# Substitutions in a nanobody designed against PaaI

The target was the aromatic compound degradation protein PaaI from Actinomycetota.

Target sequence: MDSTEQMYAAMPFTQVLGATAVRADRDEVRLRLEWTPERCTSGGLLHGGATLALADAAGGWAGFLNLPEGSSGTATTSSSTHFLRPVTGGAVEASARVLHAGRTAIVVVVDVTDDRGRLTARVTQSQAVL

Starting nanobody, numbered sequentially along the chain: EVQLVESGGGLVQPGGSLTLSCAASGFTRPIHIMAWYRQAPGKKRELVAGIFRTGSAGYMDSVKGRFTISRDNAKNSVYLQMNSLRAEDTAVYYCAASTRWFGLEEPHFKYWGQGTLVTVSS

Computed backbone of the complex, before any changes:
Amino acid sequence: MDSTEQMYAAMPFTQVLGATAVRADRDEVRLRLEWTPERCTSGGLLHGGATLALADAAGGWAGFLNLPEGSSGTATTSSSTHFLRPVTGGAVEASARVLHAGRTAIVVVVDVTDDRGRLTARVTQSQAVL
Amino acid sequence: EVQLVESGGGLVQPGGSLTLSCAASGFTRPIHIMAWYRQAPGKKRELVAGIFRTGSAGYMDSVKGRFTISRDNAKNSVYLQMNSLRAEDTAVYYCAASTRWFGLEEPHFKYWGQGTLVTVSS
């Protein structure tokens, strides 16, 4: 079973969103989302909500892969986003990495880049360890 | 004491069907993921199917369309309906469980049953 199929089974919303998995290990979770007219604002820009949904899935998966032994999962306690560049075509990739993994809290950073490698958004999330 | 007990294994002819069951007991936290693995002689143990507490499920390619995983959260039980069985399905089938919310990779499963043998032969 490939990584995209595993993601869809674990997080069915990622299938509704249309995301695909590029890689997922303890060091990085990288997800991809194509620009399509259905995912855009009326101005043809990739919707900020679609970018956030992609980043949230990537960040959640990265947190799960870095859970301390004996824990069940995580719950996001805060999320902060800077949108830095519009996306008008092609695709974006969300790259999630754990900045801090403690017994009670995990902090992840998710960088969203376009097909030219330019940063389009940065998301920082705090997650409680459950 | 945490315990996973498989049942339903046996000898069956090619094209036949079997239902495997696994009952979990002794857990003090919810079981979020239950799975079936199998190991044929001389081969690595491999994931057959996994199911989340929500009912969402995933399958290995070679069993898609033939096998169905299901669970009963009230009984802490997981089932594998195996149809159109083939000789290559012959293996020891293991039940596995995790209290983590995510992950179908083998190291995520801390609890394992003893296995039940399925033999598909004429």

All structures and binding outcomes described here were computed rather than measured.

## 1. Mutant W101M

The binder with W101M, in CDR3, was predicted to bind far less avidly than the starting design. Binder Trp101 had rested against target Phe64, Ser72, Gly73 and Leu130, while its backbone formed a hydrogen bond with that of Ser72.

The mutant could not be placed reliably on the target, so its contacts were unknown. Methionine is hydrophobic but narrower and more flexible than tryptophan, and in this background the loop may have needed the broad indole ring to seat it. Trp101 was retained.

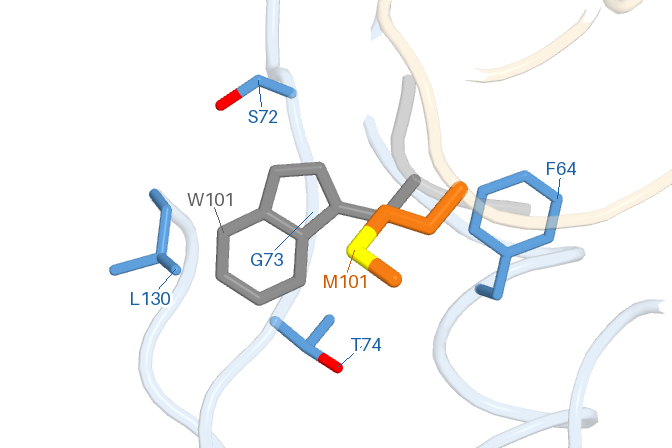
W101M is shown with the old side chain in gray, the new one in orange, and target Phe64, Ser72, Gly73, Thr74 and Leu130 in blue. The close-ups each come from a single predicted structure, whose polar contacts are dashed; some don't hold up in repeat predictions, and the text doesn't count them.

## 2. Mutant T99L/W101S

For the CDR3 pair T99L and W101S, the prediction was weaker binding than that of the starting design. Binder Thr99, like Trp101, had used its backbone to hydrogen-bond to Ser72, in a target strand.

No dependable binding mode emerged. Serine could replace little of the indole's nonpolar surface, and leucine lacks the β-branching with which threonine favors an extended backbone. Either change might have loosened the loop, and neither was kept.

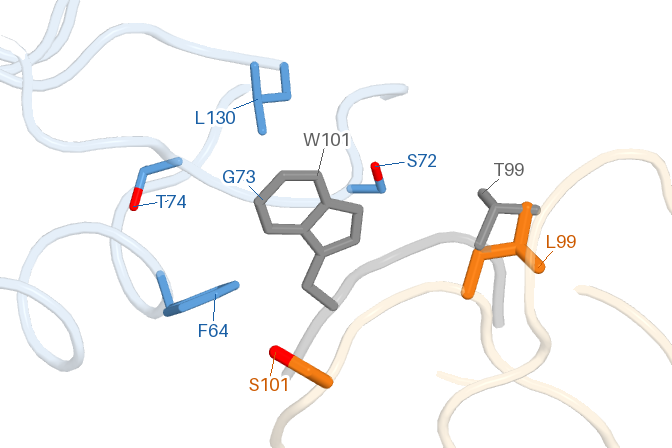
T99L and W101S are shown beside target Phe64, Ser72, Gly73, Thr74 and Leu130.

## 3. Mutant S56M/W101F

The S56M/W101F mutant, set against the starting design, was a far weaker binder in the prediction. Binder Ser56, in CDR2, had formed a hydrogen bond to the backbone of Ala9 in a target helix.

Methionine removed the hydroxyl at position 56, while phenylalanine left a smaller aromatic ring at 101. The modelled complex was too uncertain to show which mattered, and both were discarded.

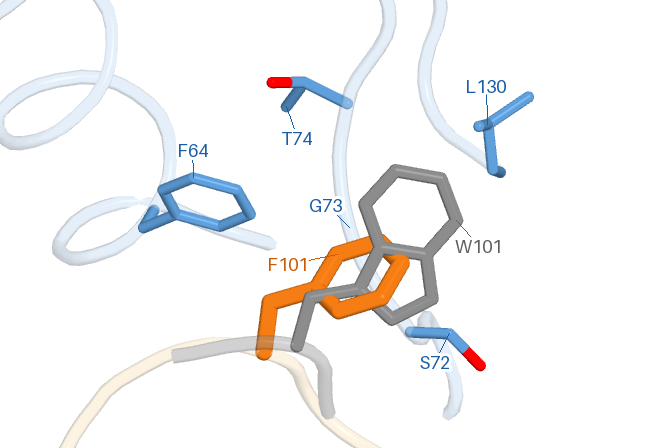
W101F is laid onto the earlier design's pose, with target Phe64, Ser72, Gly73, Thr74 and Leu130.

## 4. Mutant W101R

With W101R, the binder was expected to bind far less avidly than the starting design. Arginine brought a positive charge to a position that had faced the nonpolar side chains of target Phe64 and Leu130. Burying that charge would probably have been costly, although there was no trustworthy model of the complex to confirm this. The substitution was dropped.

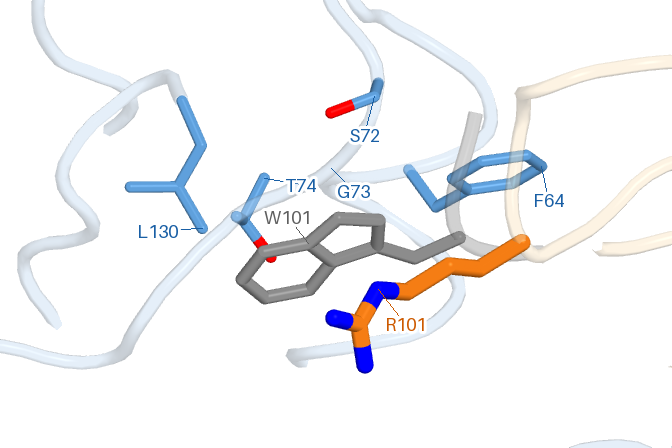
W101R is shown with target Phe64, Ser72, Gly73, Thr74 and Leu130.

## 5. Mutant W101R/E105D

When W101R was combined with E105D, computed binding was again far worse than that of the starting design. Binder Glu105, in CDR3, had only grazed target Gln6, and aspartate kept its charge on a shorter side chain. This peripheral change offered no evident compensation for the arginine. The binder found no convincing orientation, and the pair was set aside.

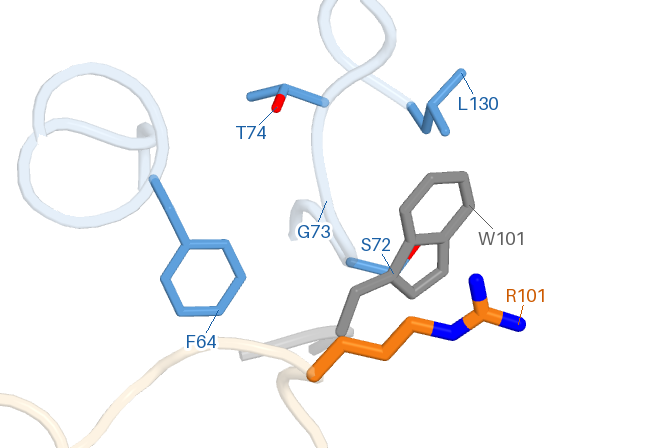
The W101R substitution of this pair is shown near target Phe64, Ser72, Gly73, Thr74 and Leu130.

## 6. Mutant R100V

Compared with the starting design, the CDR3 mutant R100V was predicted to be a far weaker binder. Binder Arg100 had lain against target Ser72 and formed hydrogen bonds to the backbone of target Leu67 and Pro68.

Arginine suits an exposed loop because its long side chain can reach backbone carbonyls and donate hydrogen bonds to them. Valine's side chain can do neither, which plausibly explained the loss, though its own contacts could not be established. Arg100 stayed.

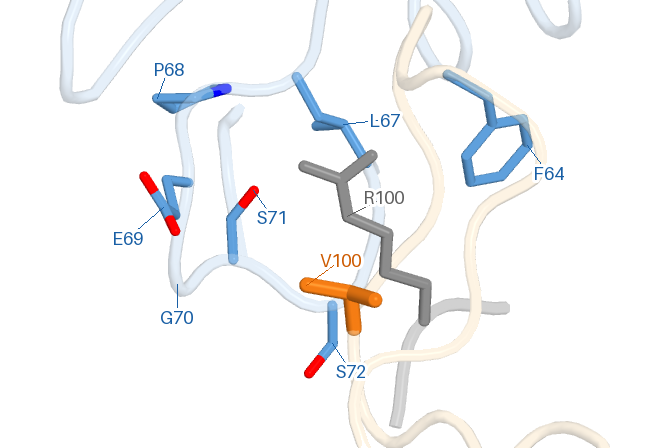
R100V is superimposed on the earlier design's pose, beside target Phe64 and the stretch from Leu67 to Ser72.

## 7. Mutant W101R/F102G

The binder carrying W101R and F102G was predicted to bind far less avidly than the starting design. Binder Phe102, in CDR3, had occupied a hydrophobic patch formed by target Ala10, Met11, Trp61 and Phe64.

Glycine left nothing to cover that patch, and no reliable complex was obtained. Since W101R alone had already caused a large predicted loss, the separate cost of F102G remained unknown. Neither substitution was adopted.

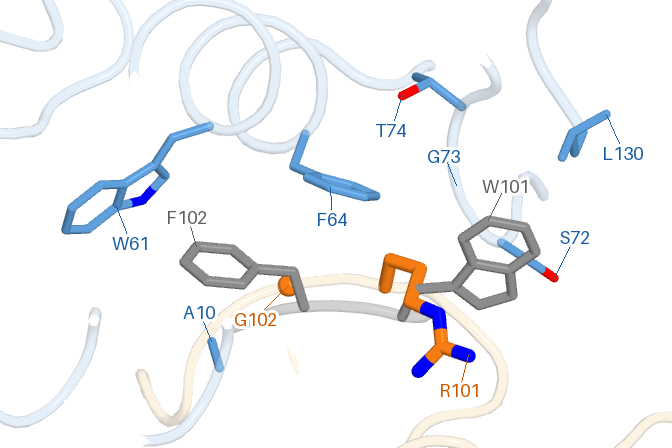
W101R and F102G are laid onto the earlier design's pose, with target residues including Ala10, Trp61, Phe64, Ser72 and Leu130.

## 8. Mutant S56N/W101M

For S56N together with W101M, the calculation gave worse binding than for the starting design. Asparagine kept binder position 56 small and polar, but whether it could still bond to target Ala9 was unclear, because the binder's placement was uncertain. The decline was milder than with W101M alone, suggesting that asparagine was at least tolerated. The starting design remained the best design so far.

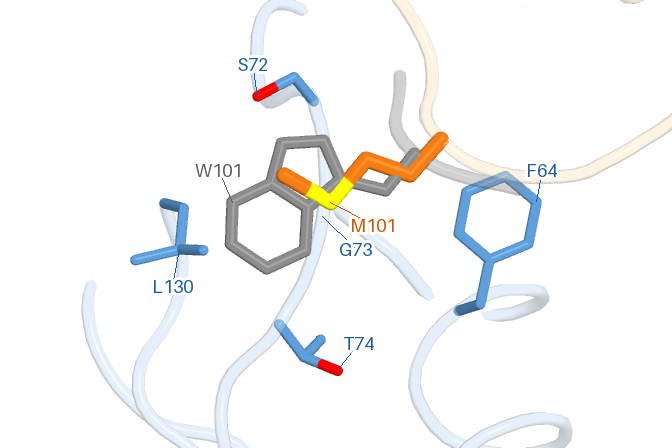
The W101M substitution of this pair is shown with target Phe64, Ser72, Gly73, Thr74 and Leu130.

## 9. Mutant H108W/K110N

Set against the starting design, the CDR3 mutant H108W/K110N was modelled as a far weaker binder. Binder His108 had only brushed target Leu65, whereas binder Lys110 had formed a salt bridge with target Glu69.

Neutral asparagine could not preserve that ion pair, and tryptophan added considerable bulk at the edge of the site. Without a credible structure or the single mutants, these effects could not be separated. Both substitutions were rejected.

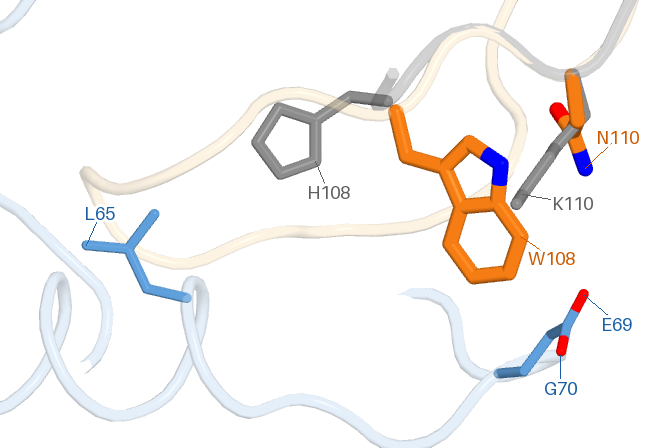
H108W and K110N are superimposed on the earlier design's pose, near target Leu65, Glu69 and Gly70.

## 10. Mutant F52Y/S56G

The binder with F52Y and S56G, both in CDR2, was expected to bind more avidly than the starting design. Binder Tyr52 lay against target Ala9 and Ala10 just as phenylalanine had, their small side chains leaving room for a ring to approach the helix. Binder Gly56 gave up serine's hydrogen bond and scarcely reached Ala9. Elsewhere, binder Arg29 and Arg100 lost their hydrogen bonds to the backbone of target Gly70 and Leu67, respectively.

The contacts therefore did not explain the gain. Glycine may have eased the CDR2 turn, or tyrosine may have suited a partly exposed site. Both were carried forward in the new best design so far.

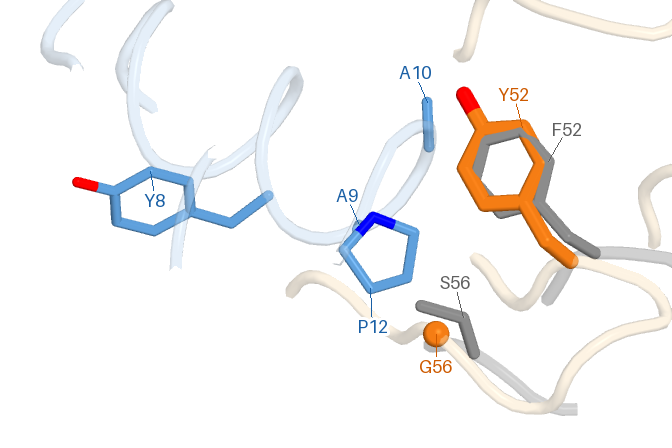
F52Y and S56G are shown beside target Tyr8, Ala9, Ala10 and Pro12.

## 11. Mutant G58Y

With G58Y added in CDR2, predicted binding was better than that of the best design so far. Binder Gly58 had made only glancing contact with target Met1 and Ala9. Tyrosine packed against target Met1 and Glu5 and formed a hydrogen bond to the backbone of target Asp2.

The ring probably helped by filling unused space beside the target's N-terminal segment. The model also changed at CDR3, where binder Arg100 gained packing against target Phe64 and binder Trp101 lost it. G58Y was kept.

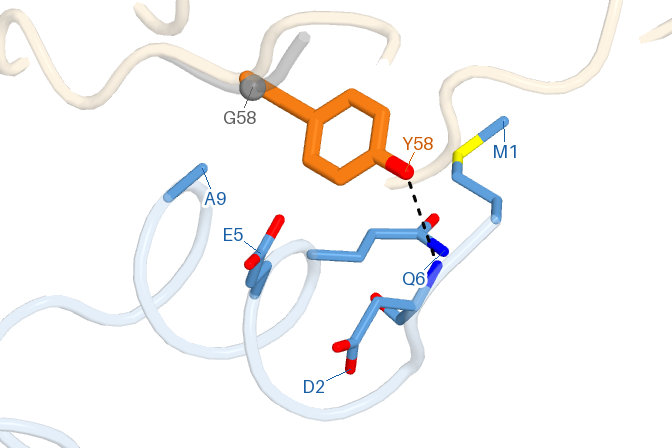
G58Y is shown with target Met1, Asp2, Glu5, Gln6 and Ala9.

## 12. Mutant W101M/H108Y

The W101M/H108Y mutant, set against the best design so far, was predicted to be a stronger binder. Binder Met101 preserved the backbone hydrogen bond with target Ser72 and the packing against Ser72 and Gly73. It lost tryptophan's contact with target Leu130 but regained the one with target Phe64. Binder Tyr108 lightly touched target Leu65, whereas histidine in the preceding design had made no consistent contact.

W101M alone had been strongly unfavorable in the starting design, so its effect appeared to depend on context. The remodelled CDR2 may have anchored the binder well enough for a flexible side chain to serve, or Tyr108 may have supported CDR3. No mutant distinguished these explanations, and both substitutions were carried forward.

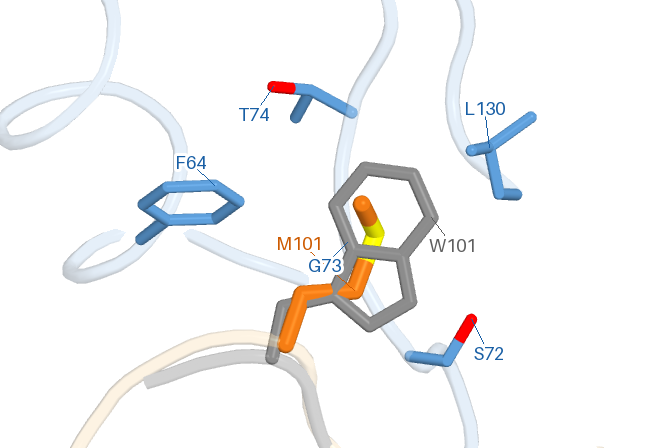
The W101M substitution of this pair is shown among target Phe64, Ser72, Gly73, Thr74 and Leu130.

## 13. Mutant G56L

The binder with G56L was predicted to bind far less avidly than the best design so far. Binder Gly56 had only skimmed target Ala9, yet the leucine mutant could not be positioned with any certainty. A bulky side chain may have crowded the target helix or strained a turn better suited to glycine, serine or asparagine. Gly56 was retained.

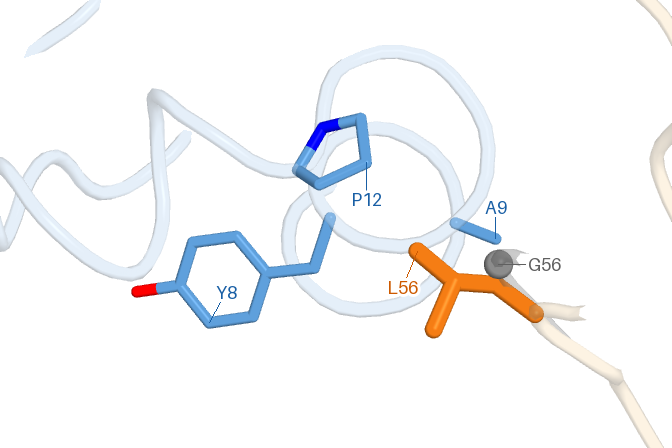
G56L is shown near target Tyr8, Ala9 and Pro12.

## 14. Mutant Y58N/F102Y

For Y58N paired with F102Y, modelled binding was worse than that of the best design so far. In that design, binder Tyr58 had packed against target Met1, Glu5 and Gln6. Asparagine kept only the packing on Met1 and added a hydrogen bond to the backbone of Glu5. Binder Tyr102 maintained phenylalanine's contacts with target Ala10, Trp61 and Phe64 and gained a hydrogen bond to Trp61.

The new hydrogen bonds apparently did not repay the reduced packing at position 58, the cost of desolvating a hydroxyl at 102, or both. The pair was not kept.

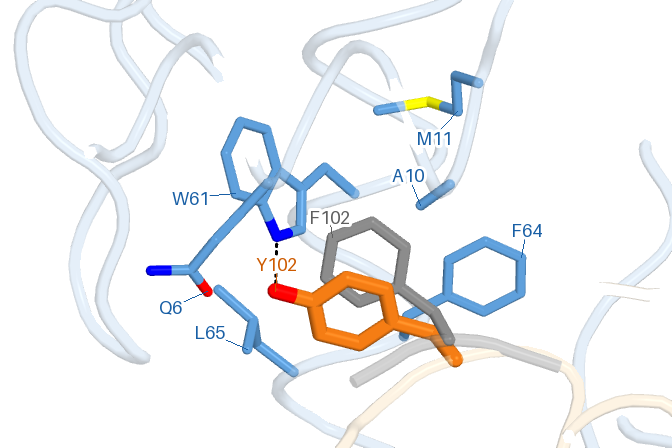
F102Y is shown with target Gln6, Ala10, Met11, Trp61, Phe64 and Leu65.

## 15. Mutant L104Y

Relative to the best design so far, the CDR3 mutant L104Y was computed to be a weaker binder. Binder Leu104 had rested on target Met1, whereas tyrosine lay against target Gln6. Binder Tyr58 also exchanged its packing on target Glu5 for contact with target Ala9. The larger residue thus seemed to sacrifice a well-matched aliphatic contact and disturb a neighbor, and Leu104 stayed.

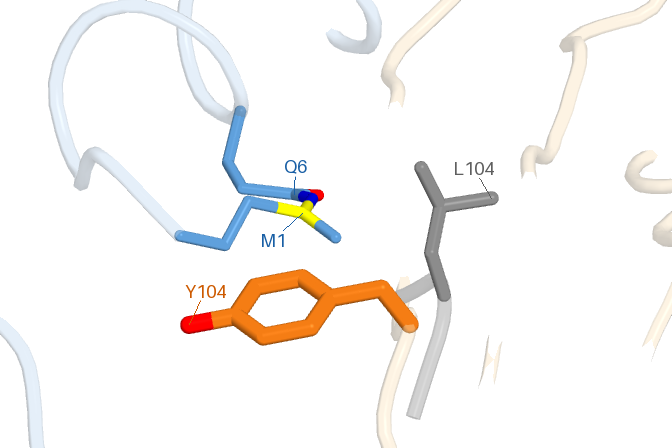
L104Y is shown beside target Met1 and Gln6.

## 16. Mutant A57K

The binder with A57K, in CDR2, was expected to bind about as avidly as the best design so far. Alanine and lysine alike made only marginal contact with target Ala9, suggesting that the side chain pointed mostly toward solvent. The substitution was not adopted.

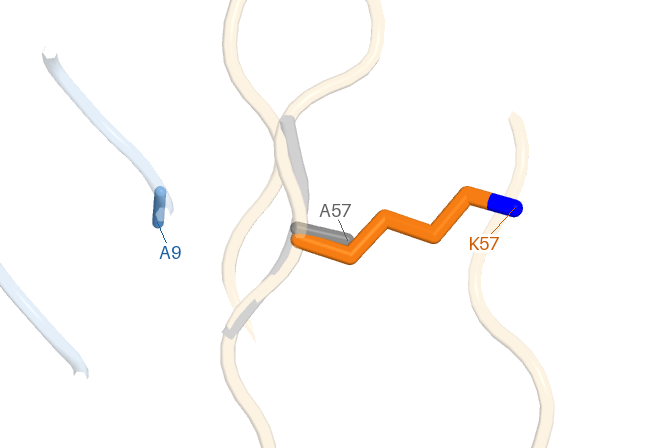
A57K is shown with target Ala9.

## The final design and what the target favored

The best design overall was mutant 12, which carried F52Y, S56G, G58Y, W101M and H108Y. It was predicted to bind far better than the starting design, and its interface was modelled with moderate confidence.

Final sequence: EVQLVESGGGLVQPGGSLTLSCAASGFTRPIHIMAWYRQAPGKKRELVAGIYRTGGAYYMDSVKGRFTISRDNAKNSVYLQMNSLRAEDTAVYYCAASTRMFGLEEPYFKYWGQGTLVTVSS

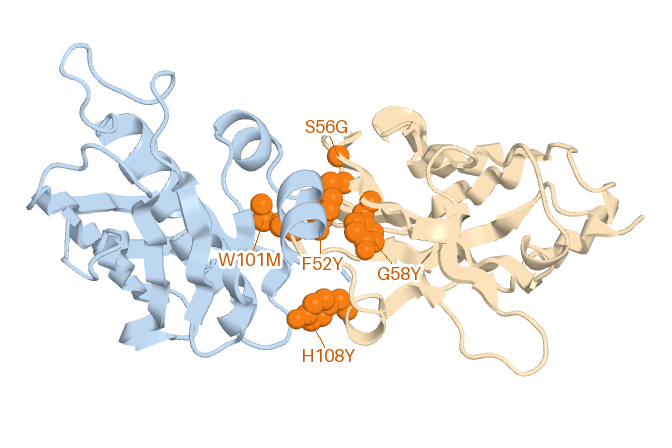
The whole final complex is shown with the target in pale blue, the binder in pale orange, and the side chains that differ from the start as orange spheres.

In CDR3, the predictions favored a long hydrogen-bond donor followed by hydrophobic side chains. Binder Arg100 bonded to the target backbone, at Phe64 in the final model, and binder Phe102 covered target Ala10, Trp61 and Phe64. Between them, position 101 paired its backbone with target Ser72 and called for a large nonpolar side chain. Tryptophan served at first, and methionine was favored only alongside Tyr108 and the altered CDR2.

Along the target's N-terminal helix, the predictions favored aromatic rings at binder positions 52 and 58, with a small residue at 56. Target Met1 was met by binder Tyr58, Leu104 and framework Leu47. Binder Lys64 formed a salt bridge with target Glu5, which also lay near the like charge of binder Asp61, but neither of these framework positions was varied.

The predictions argued against valine at binder position 100, arginine at 101, leucine at 56 and tyrosine at 104. They also disfavored the pairs H108W/K110N and Y58N/F102Y, the latter suggesting that added hydrogen bonds were a poor exchange for nonpolar packing on this surface.